# A minibinder for a phage tail assembly protein

The starting design is a helical minibinder of 63 residues that rests its first and third helices against a phage tail assembly protein from Aestuariivirga sp., or possibly one domain of that protein. No experiments stand behind the structures or binding outcomes here; all are computed predictions.

Target sequence: MTDTARVKLVRPFRVEERMITEVTIRRPKVRDLRALEKVREPGVTELDQSIAMTATLCDLSTEAMDEMDAADFAAVSVVLGSFLPKAPA

Starting design: SREEIERWRARITRRAIRAIRNGDKRAMRRTLRMAERYAREVGTDEAEGFLQQVRFAISLFLN

Modelled complex:
Amino acid sequence: MTDTARVKLVRPFRVEERMITEVTIRRPKVRDLRALEKVREPGVTELDQSIAMTATLCDLSTEAMDEMDAADFAAVSVVLGSFLPKAPA
Amino acid sequence: SREEIERWRARITRRAIRAIRNGDKRAMRRTLRMAERYAREVGTDEAEGFLQQVRFAISLFLN
């Protein structure tokens, strides 16, 4: 049973005094899914929802996510797909 | 078997990441087709979720 996955970044970035060179993605728990339902509001885009999910599962702030390279974010999103159940409607 | 399914998903993941990082739109579309076949043949909710994440990730760069 694999509880985490690691994704090395092609473009490391700095958050405060830390250099983020890779992200560790954990499997979501029900609490994570419940918290992410609170973000679902009219006008919230699929991108915003994905950023919130990724930040939660990688233990990063949304401010940190703003500094991540878009291609690295997309790579993390693909890896994250191995952990996610099919989303309900 | 489960090991074969996991290796298949891992292969798609590597191709998707490479295509995205190279900006290779033809490879991105090819990878989407691979993911669609994977989801169709495996047929589980987890396989569908993986496909949706591949679609999402690639959509950031195709349009």
């Amino acid at each position: 049973m694999t509880d985490t996955a690691r994704v090395k970044l092609v473009r490391p970035f700095r958050v405060e005094e830390r250099m983020i060179t890779e992200v560790t993605i954990r499997r979501p728990k029900v609490r994570d899914l419940r918290a992410l339902e609170k973000v679902r509001e009219p006008g919230v885009t699929e991108l915003d929802q994905s950023i919130a999910m990724t930040a939660t599962l990688c233990d990063l702030s949304t401010e940190a996510m703003d500094e991540m390279d878009a291609a690295d974010f997309a790579a993390v999103s693909v890896v994250l797909g191995s952990f996610l159940p099919k989303a309900p409607a | 078997s489960r090991e074969e399914i996991e290796r298949w998903r891992a292969r798609i993941t590597r191709r998707a990441i490479r295509a995205i990082r190279n900006g290779d739109k033809r490879a991105m579309r090819r990878t989407l087709r691979m993911a669609e076949r994977y989801a169709r043949e495996v047929g589980t909710d987890e396989a569908e979720g993986f496909l949706q994440q591949v679609r999402f990730a690639i959509s950031l760069f195709l349009n």

Binder helix 1 lays Thr13, Ala16, Ile17 and Ile20 along a helical target surface of small nonpolar residues: Ala71, Ala74, Ala75 and Val78. An arginine flanks this row at each end. Binder helix 3 runs from Asp45, beside the target's C-terminal loop, to Phe56, Leu60 and Phe61, which gather around target Phe73 and its neighbours.

Each mutant is made from, and compared with, the best design so far, which we call the parent sequence.

## The two contact helices

Q53N shortens binder Gln53, which hydrogen-bonds to the backbone of target Ser77 and rests against Gly81 and Leu84. In the prediction, Q53N appears detrimental to binding. No reliable bound structure emerges, but asparagine keeps the amide while losing a methylene, so insufficient reach is a likely cause.

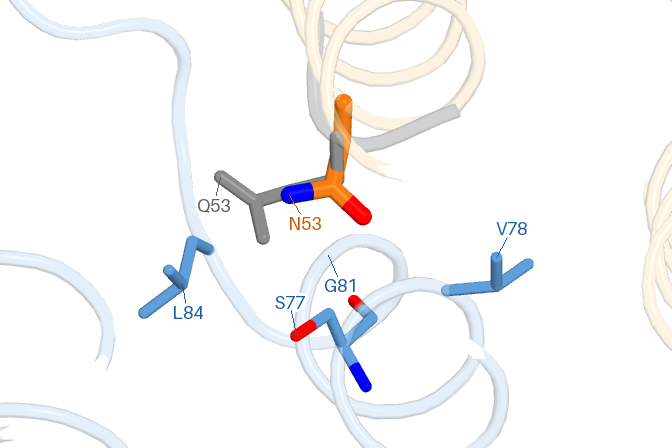
Q53N, with the old side chain in gray, the new one in orange, and target Ser77, Val78, Gly81 and Leu84 in blue. In every panel, a dashed line is a polar contact in that particular model; a bond that most other predictions lack is treated as absent in the text.

G49S+F56Q changes binder Gly49, which grazes the target's C-terminal loop, and Phe56, whose ring lies against target Glu46, Leu47, Ser50, Phe73 and Ser77. The change seems to hurt predicted binding. The mutant's placement is uncertain. Losing aromatic packing could be responsible, as could crowding at the glycine position.

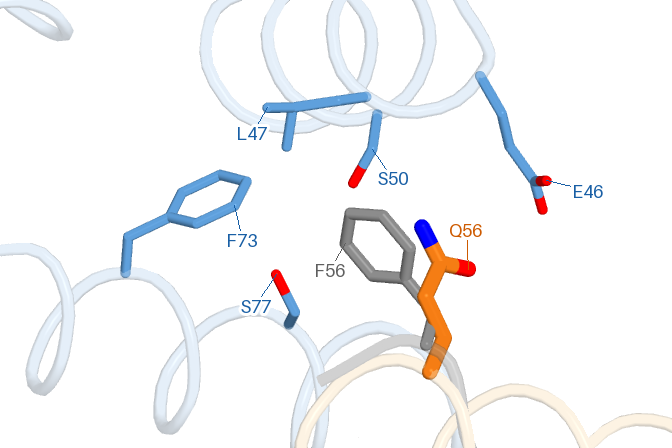
F56Q among target Glu46, Leu47, Ser50, Phe73 and Ser77.

T13S+Q52E trims binder Thr13, which sits against target Val78, and puts a charge on binder Gln52, which brushes target Lys86 and Ala87. The prediction flags this pair as probably tighter, and it becomes the parent sequence. Ser13 only grazes target Val78 and Ser82, Glu52 grazes Lys86, and binder Ile17 gains contact with Val78. A smaller residue 13 may let the helix settle differently, though neither mutation is tested alone.

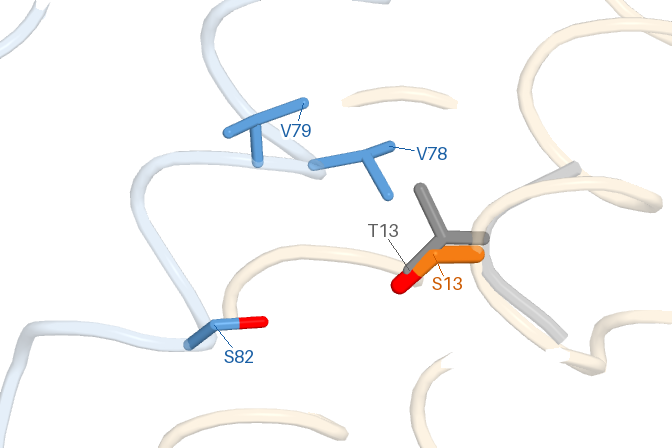
T13S beside target Val78, Val79 and Ser82.

R9V+R21S removes the flanking arginines. Binder Arg9 leans on target Ser82, while Arg21 forms a salt bridge with target Asp72, hydrogen-bonds to the Lys8 backbone and contacts Val10. Under these mutations, predicted affinity moves sharply downward, leaving no dependable pose. The short replacements probably cannot reach those partners, but we cannot divide the loss between them.

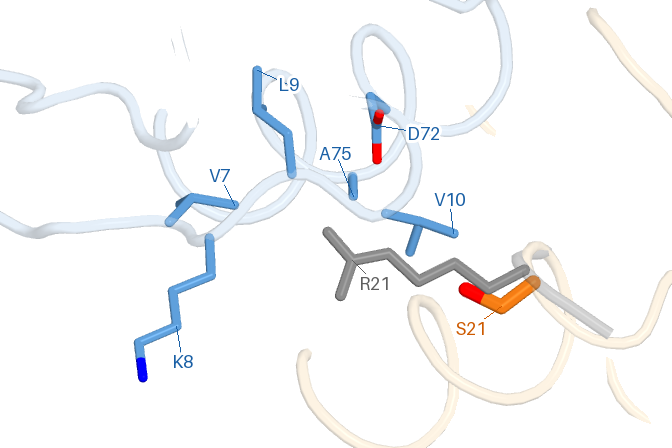
R21S near target Lys8, Val10, Asp72 and Ala75.

A16V+E52N enlarges binder Ala16, which faces target Val78, and replaces Glu52 at the edge of target Lys86. The pair appears detrimental to modelled binding. Val16 only skims Val78, Asn52 skims target Ala87, and binder Phe50 loses contact with target Gly81. The branched valine may hold the helices apart.

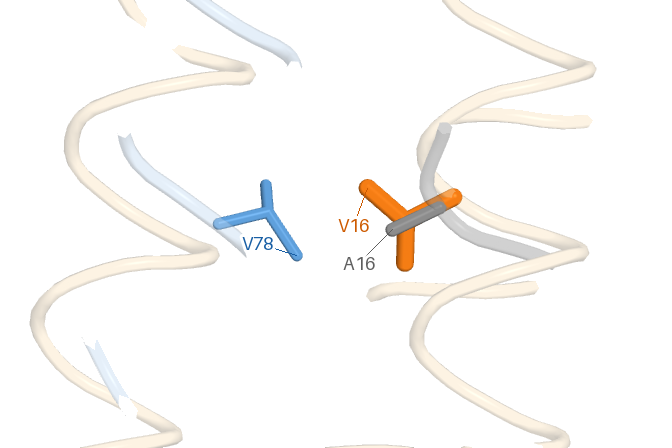
A16V opposite target Val78.

R9W alone replaces the binder arginine lying against target Ser82. The change seems to hurt predicted binding badly. There is no trustworthy pose to inspect, but a rigid, bulky indole may fit poorly where a flexible, charged chain lies comfortably.

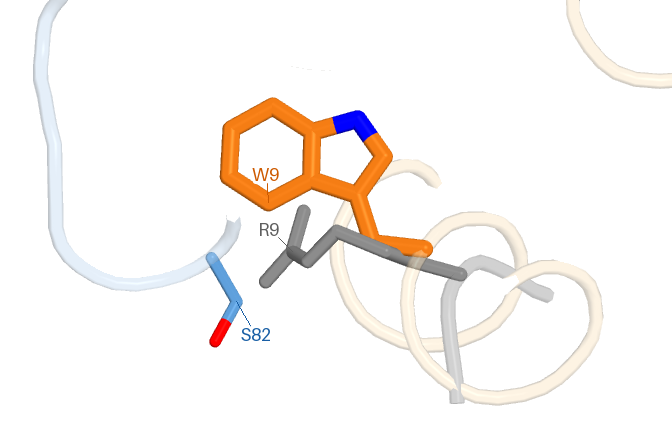
R9W next to target Ser82.

S13T+Q53N restores a methyl at binder position 13, lightly touching target Val78 and Ser82, and shortens the glutamine that bonds to target Ser77. The computation flags it as probably much looser than the parent sequence. Its contacts are unresolved, though the result agrees with the earlier loss from Q53N alone.

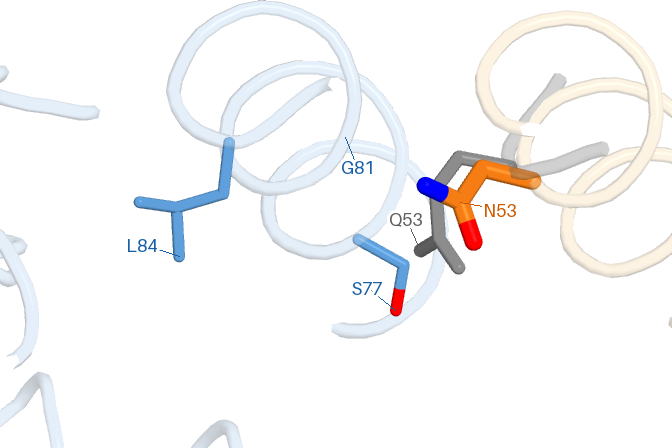
Q53N with target Ser77, Gly81 and Leu84.

A16R+D45N alters binder Ala16, against target Val78, and Asp45, which in this parent only brushes target Lys86. Under this pair, computed affinity falls steeply, and the binder finds no convincing position. Arginine is plausibly too large for the alanine's space, although D45N may contribute.

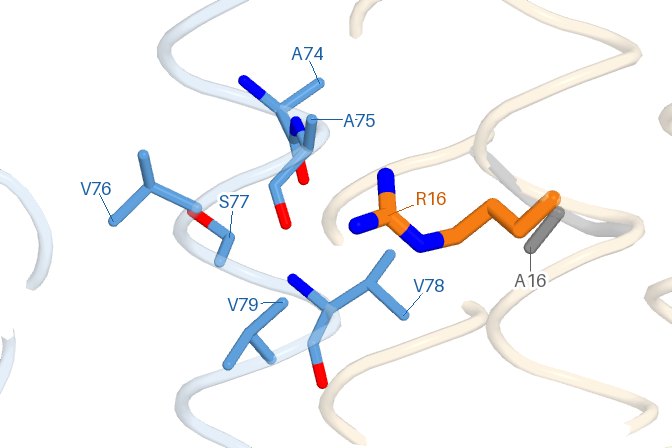
A16R, laid onto the earlier design's pose, with target Ala74 through Val79.

Q53R puts a longer, charged side chain in place of the binder glutamine that meets target Ser77, Gly81 and Leu84. The change is predicted to be about neutral for binding, so the parent sequence stays. Arg53 keeps the Gly81 contact and hydrogen-bonds to target Ser50 instead, while binder Leu60 gains target Ala74. The new contacts may simply offset the old.

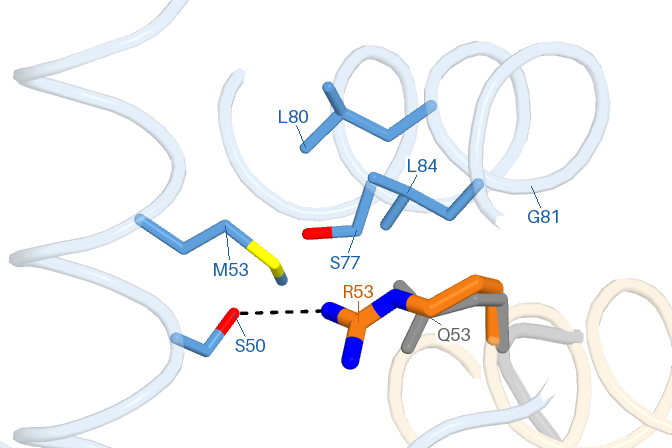
Q53R near target Ser50, Ser77, Gly81 and Leu84.

## Around target Val78 and Phe73

I17P+E52Q replaces binder Ile17, which covers target Ala75 and Val78, and removes the charge of Glu52 beside target Lys86. The change is predicted to hurt binding greatly, and no clear complex results. Proline lacks the backbone NH that a helix needs, so it probably distorts helix 1 as well as removing nonpolar contact.

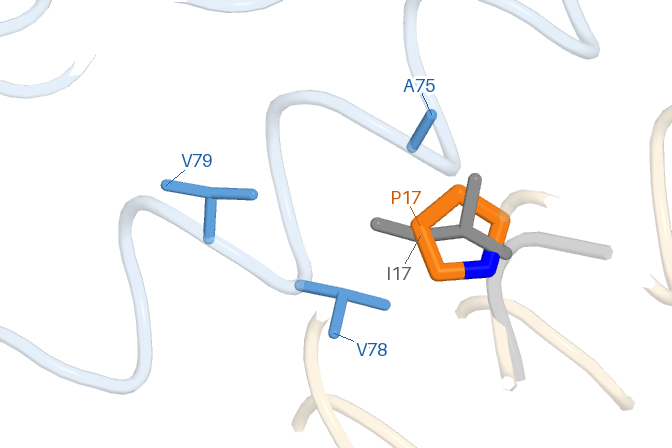
I17P facing target Ala75, Val78 and Val79.

S13V makes binder Ser13, in light contact with target Val78 and Ser82, larger and nonpolar. It appears detrimental to predicted binding. Val13 now presses against Val78, but binder Ile17 loses its contact there. The two positions seem to compete for the same target residue, so a new hydrophobic contact need not be a net gain.

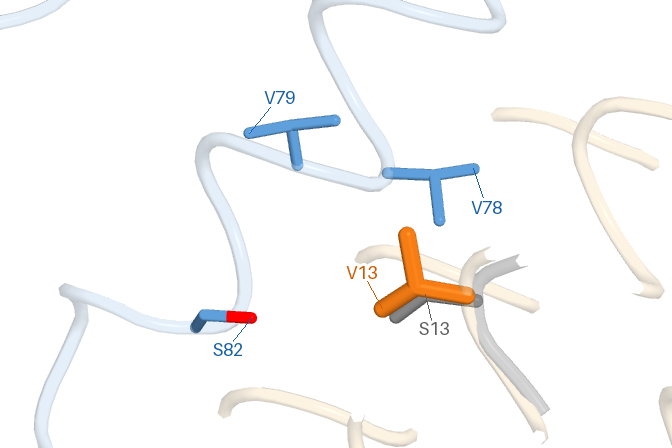
S13V beside target Val78, Val79 and Ser82.

S13I+L60I places isoleucine at that same lightly engaged serine and at binder Leu60, which rests on target Phe73. The change seems to hurt computed binding severely. With no settled pose, we can only infer crowding at position 13, a poorer fit from the shifted branch at position 60, or both.

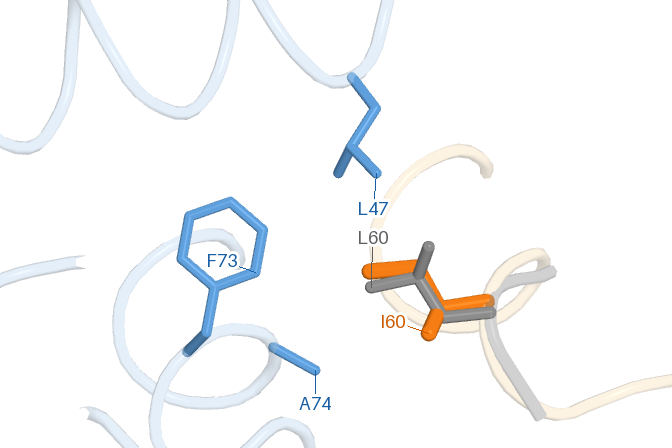
L60I near target Leu47, Phe73 and Ala74.

## The target's C-terminal helix and loop

T31A+E52Q changes binder Thr31, on helix 2 and without lasting target contact, and Glu52, which grazes target Lys86. The prediction flags the mutant as probably tighter than its parent, and both mutations are carried forward. Ala31 still makes no steady contact, and Gln52 only brushes target Lys86 and Ala87. These contacts do not explain the gain; alanine's preference for helices is one possibility.

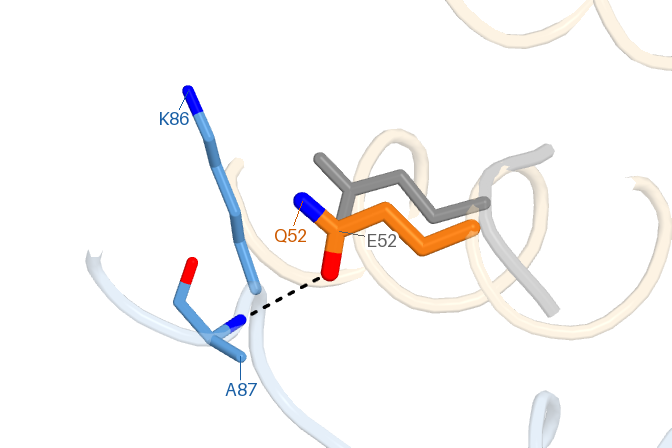
E52Q alongside target Lys86 and Ala87.

Q53N now enters this new parent, where binder Gln53 still bonds to the target Ser77 backbone and contacts Gly81 and Leu84. Under Q53N, modelled affinity moves far downward. Asn53 keeps only Gly81, and binder Phe56 also loses contact with Ser77. This supports the inference that asparagine is too short here.

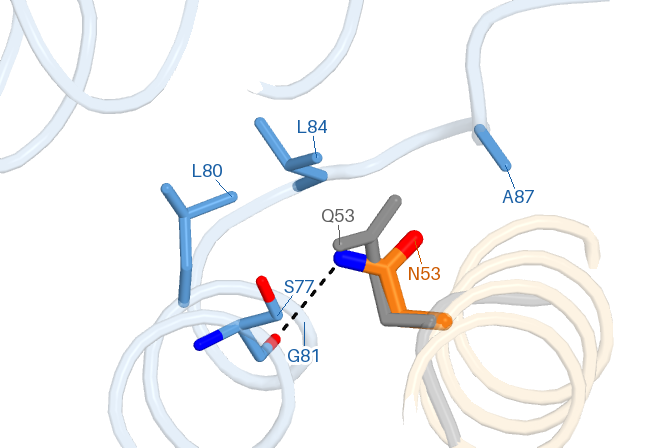
Q53N among target Ser77, Leu80, Gly81, Leu84 and Ala87.

S13D introduces a carboxylate where binder Ser13 skims target Val78. The change is expected to hurt binding greatly. The bound arrangement is uncertain, but a likely cost is stripping water from a charge beside a nonpolar surface.

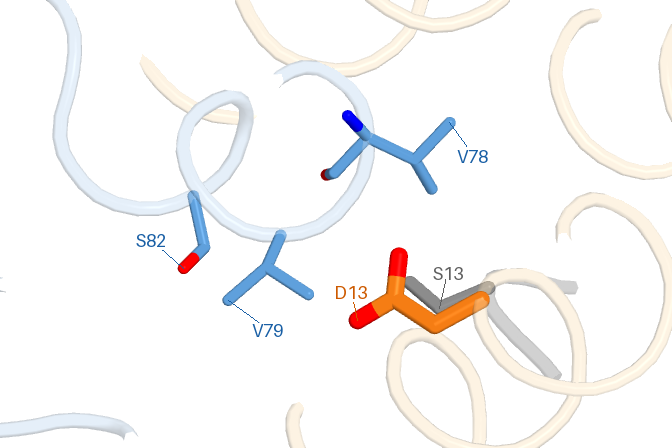
S13D facing target Val78, Val79 and Ser82.

E46M replaces the binder's own Glu46, which makes only glancing contact with target Gly81 and Leu84. It appears strongly beneficial to predicted binding and joins the parent sequence. Met46 nestles against target Phe83, Leu84 and Pro85. Binder Gln52 gains packing against target Lys86, while Gln53 gives up Leu84. A flexible, nonpolar chain probably suits this hydrophobic patch much better than a carboxylate does.

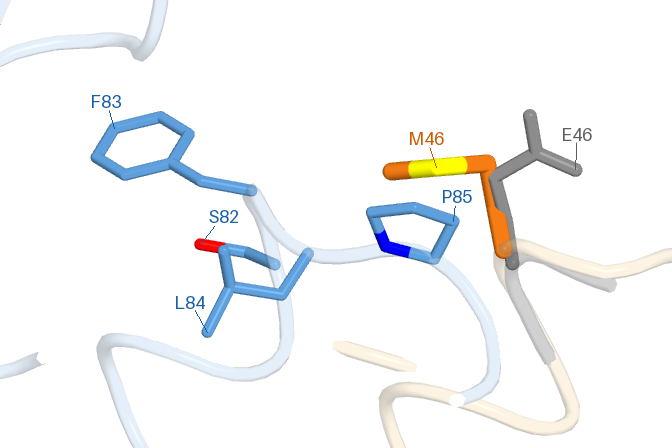
E46M with target Ser82, Phe83, Leu84 and Pro85.

G49K adds a long side chain at binder Gly49, which lightly touches target Gly81, Leu84, Pro85 and Lys86. The change seems to hurt modelled binding badly. Lys49 reaches Leu84, as Gln53 does again, but binder Met46 loses target Phe83 and Leu84, and binder Asp45 loses its backbone hydrogen bond with Lys86. Glycine probably leaves the room that the target loop needs to lie close.

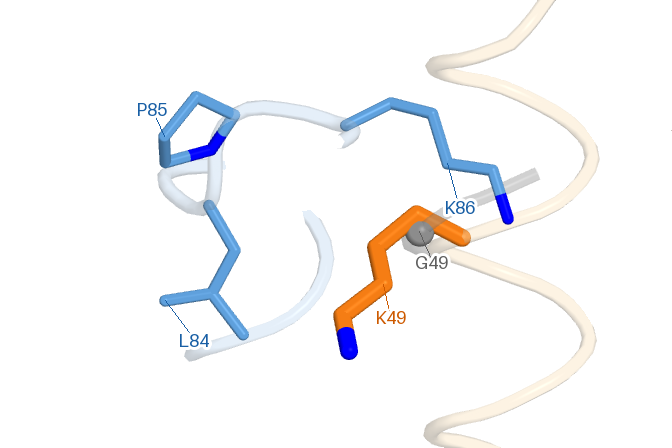
G49K beside target Leu84, Pro85 and Lys86.

W8R+M46Q changes binder Trp8, which has no persistent target contact, and Met46, seated on target Phe83, Leu84 and Pro85. The prediction flags it as probably looser than the parent sequence. Gln46 hydrogen-bonds to the backbone of target Gly81 and Ser82, and binder Gln53 regains Leu84, but binder Arg9 and Gln52 lose their packing against Ser82 and Lys86, respectively. The polar bonds may be a poor exchange for methionine's fit, though W8R could share the blame.

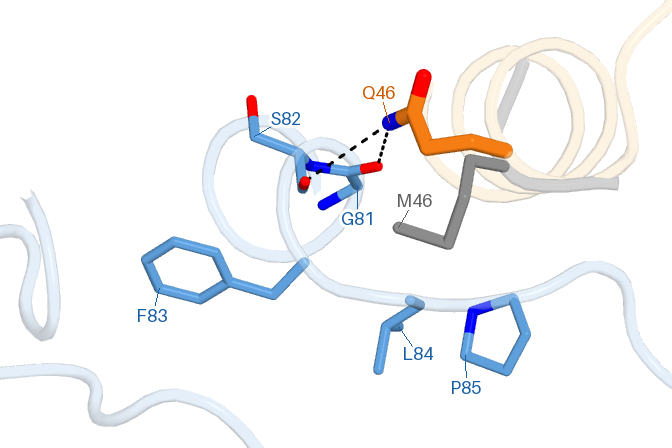
M46Q near target Gly81 through Pro85.

## The interface as a whole

The best design overall is T13S+T31A+E46M, with position 52 back at its original glutamine. It is predicted to bind far better than the starting design, through a confidently modelled interface.

Final design: SREEIERWRARISRRAIRAIRNGDKRAMRRALRMAERYAREVGTDMAEGFLQQVRFAISLFLN

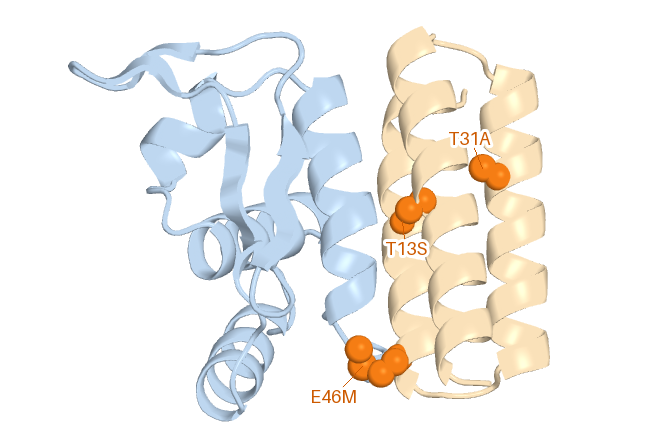
The final complex, with the target pale blue, the binder pale orange, and side chains that differ from the start as orange spheres.

On binder helix 3, the predictions favor a flexible hydrophobic residue, methionine, at position 46 to cover target Phe83, Leu84 and Pro85. This is the only gain traced to a single mutation. They also favor glycine at 49, with the Asp45 backbone bonded to target Lys86. Position 53 seems to need length more than one particular bond: glutamine and arginine fare alike, and Gln53 in the final model retains only its contact with target Gly81. Binder Phe56, Leu60 and Phe61 supply nonpolar packing around target Phe73 and Ala74, although none is tested alone.

On binder helix 1, the predictions favor small, uncharged residues at 13 and 16, with Ile17 reaching target Ala75 and Val78. They favor keeping Arg9 against target Ser82 and Arg21 paired with target Asp72. The evidence for positions 16, 17 and 21 comes only from double mutants.

The changes to avoid, by these predictions, are added bulk or charge facing target Val78, proline within helix 1, loss of the flanking arginines, asparagine at 53, and a long side chain at 49 that wins its own contact at its neighbours' expense.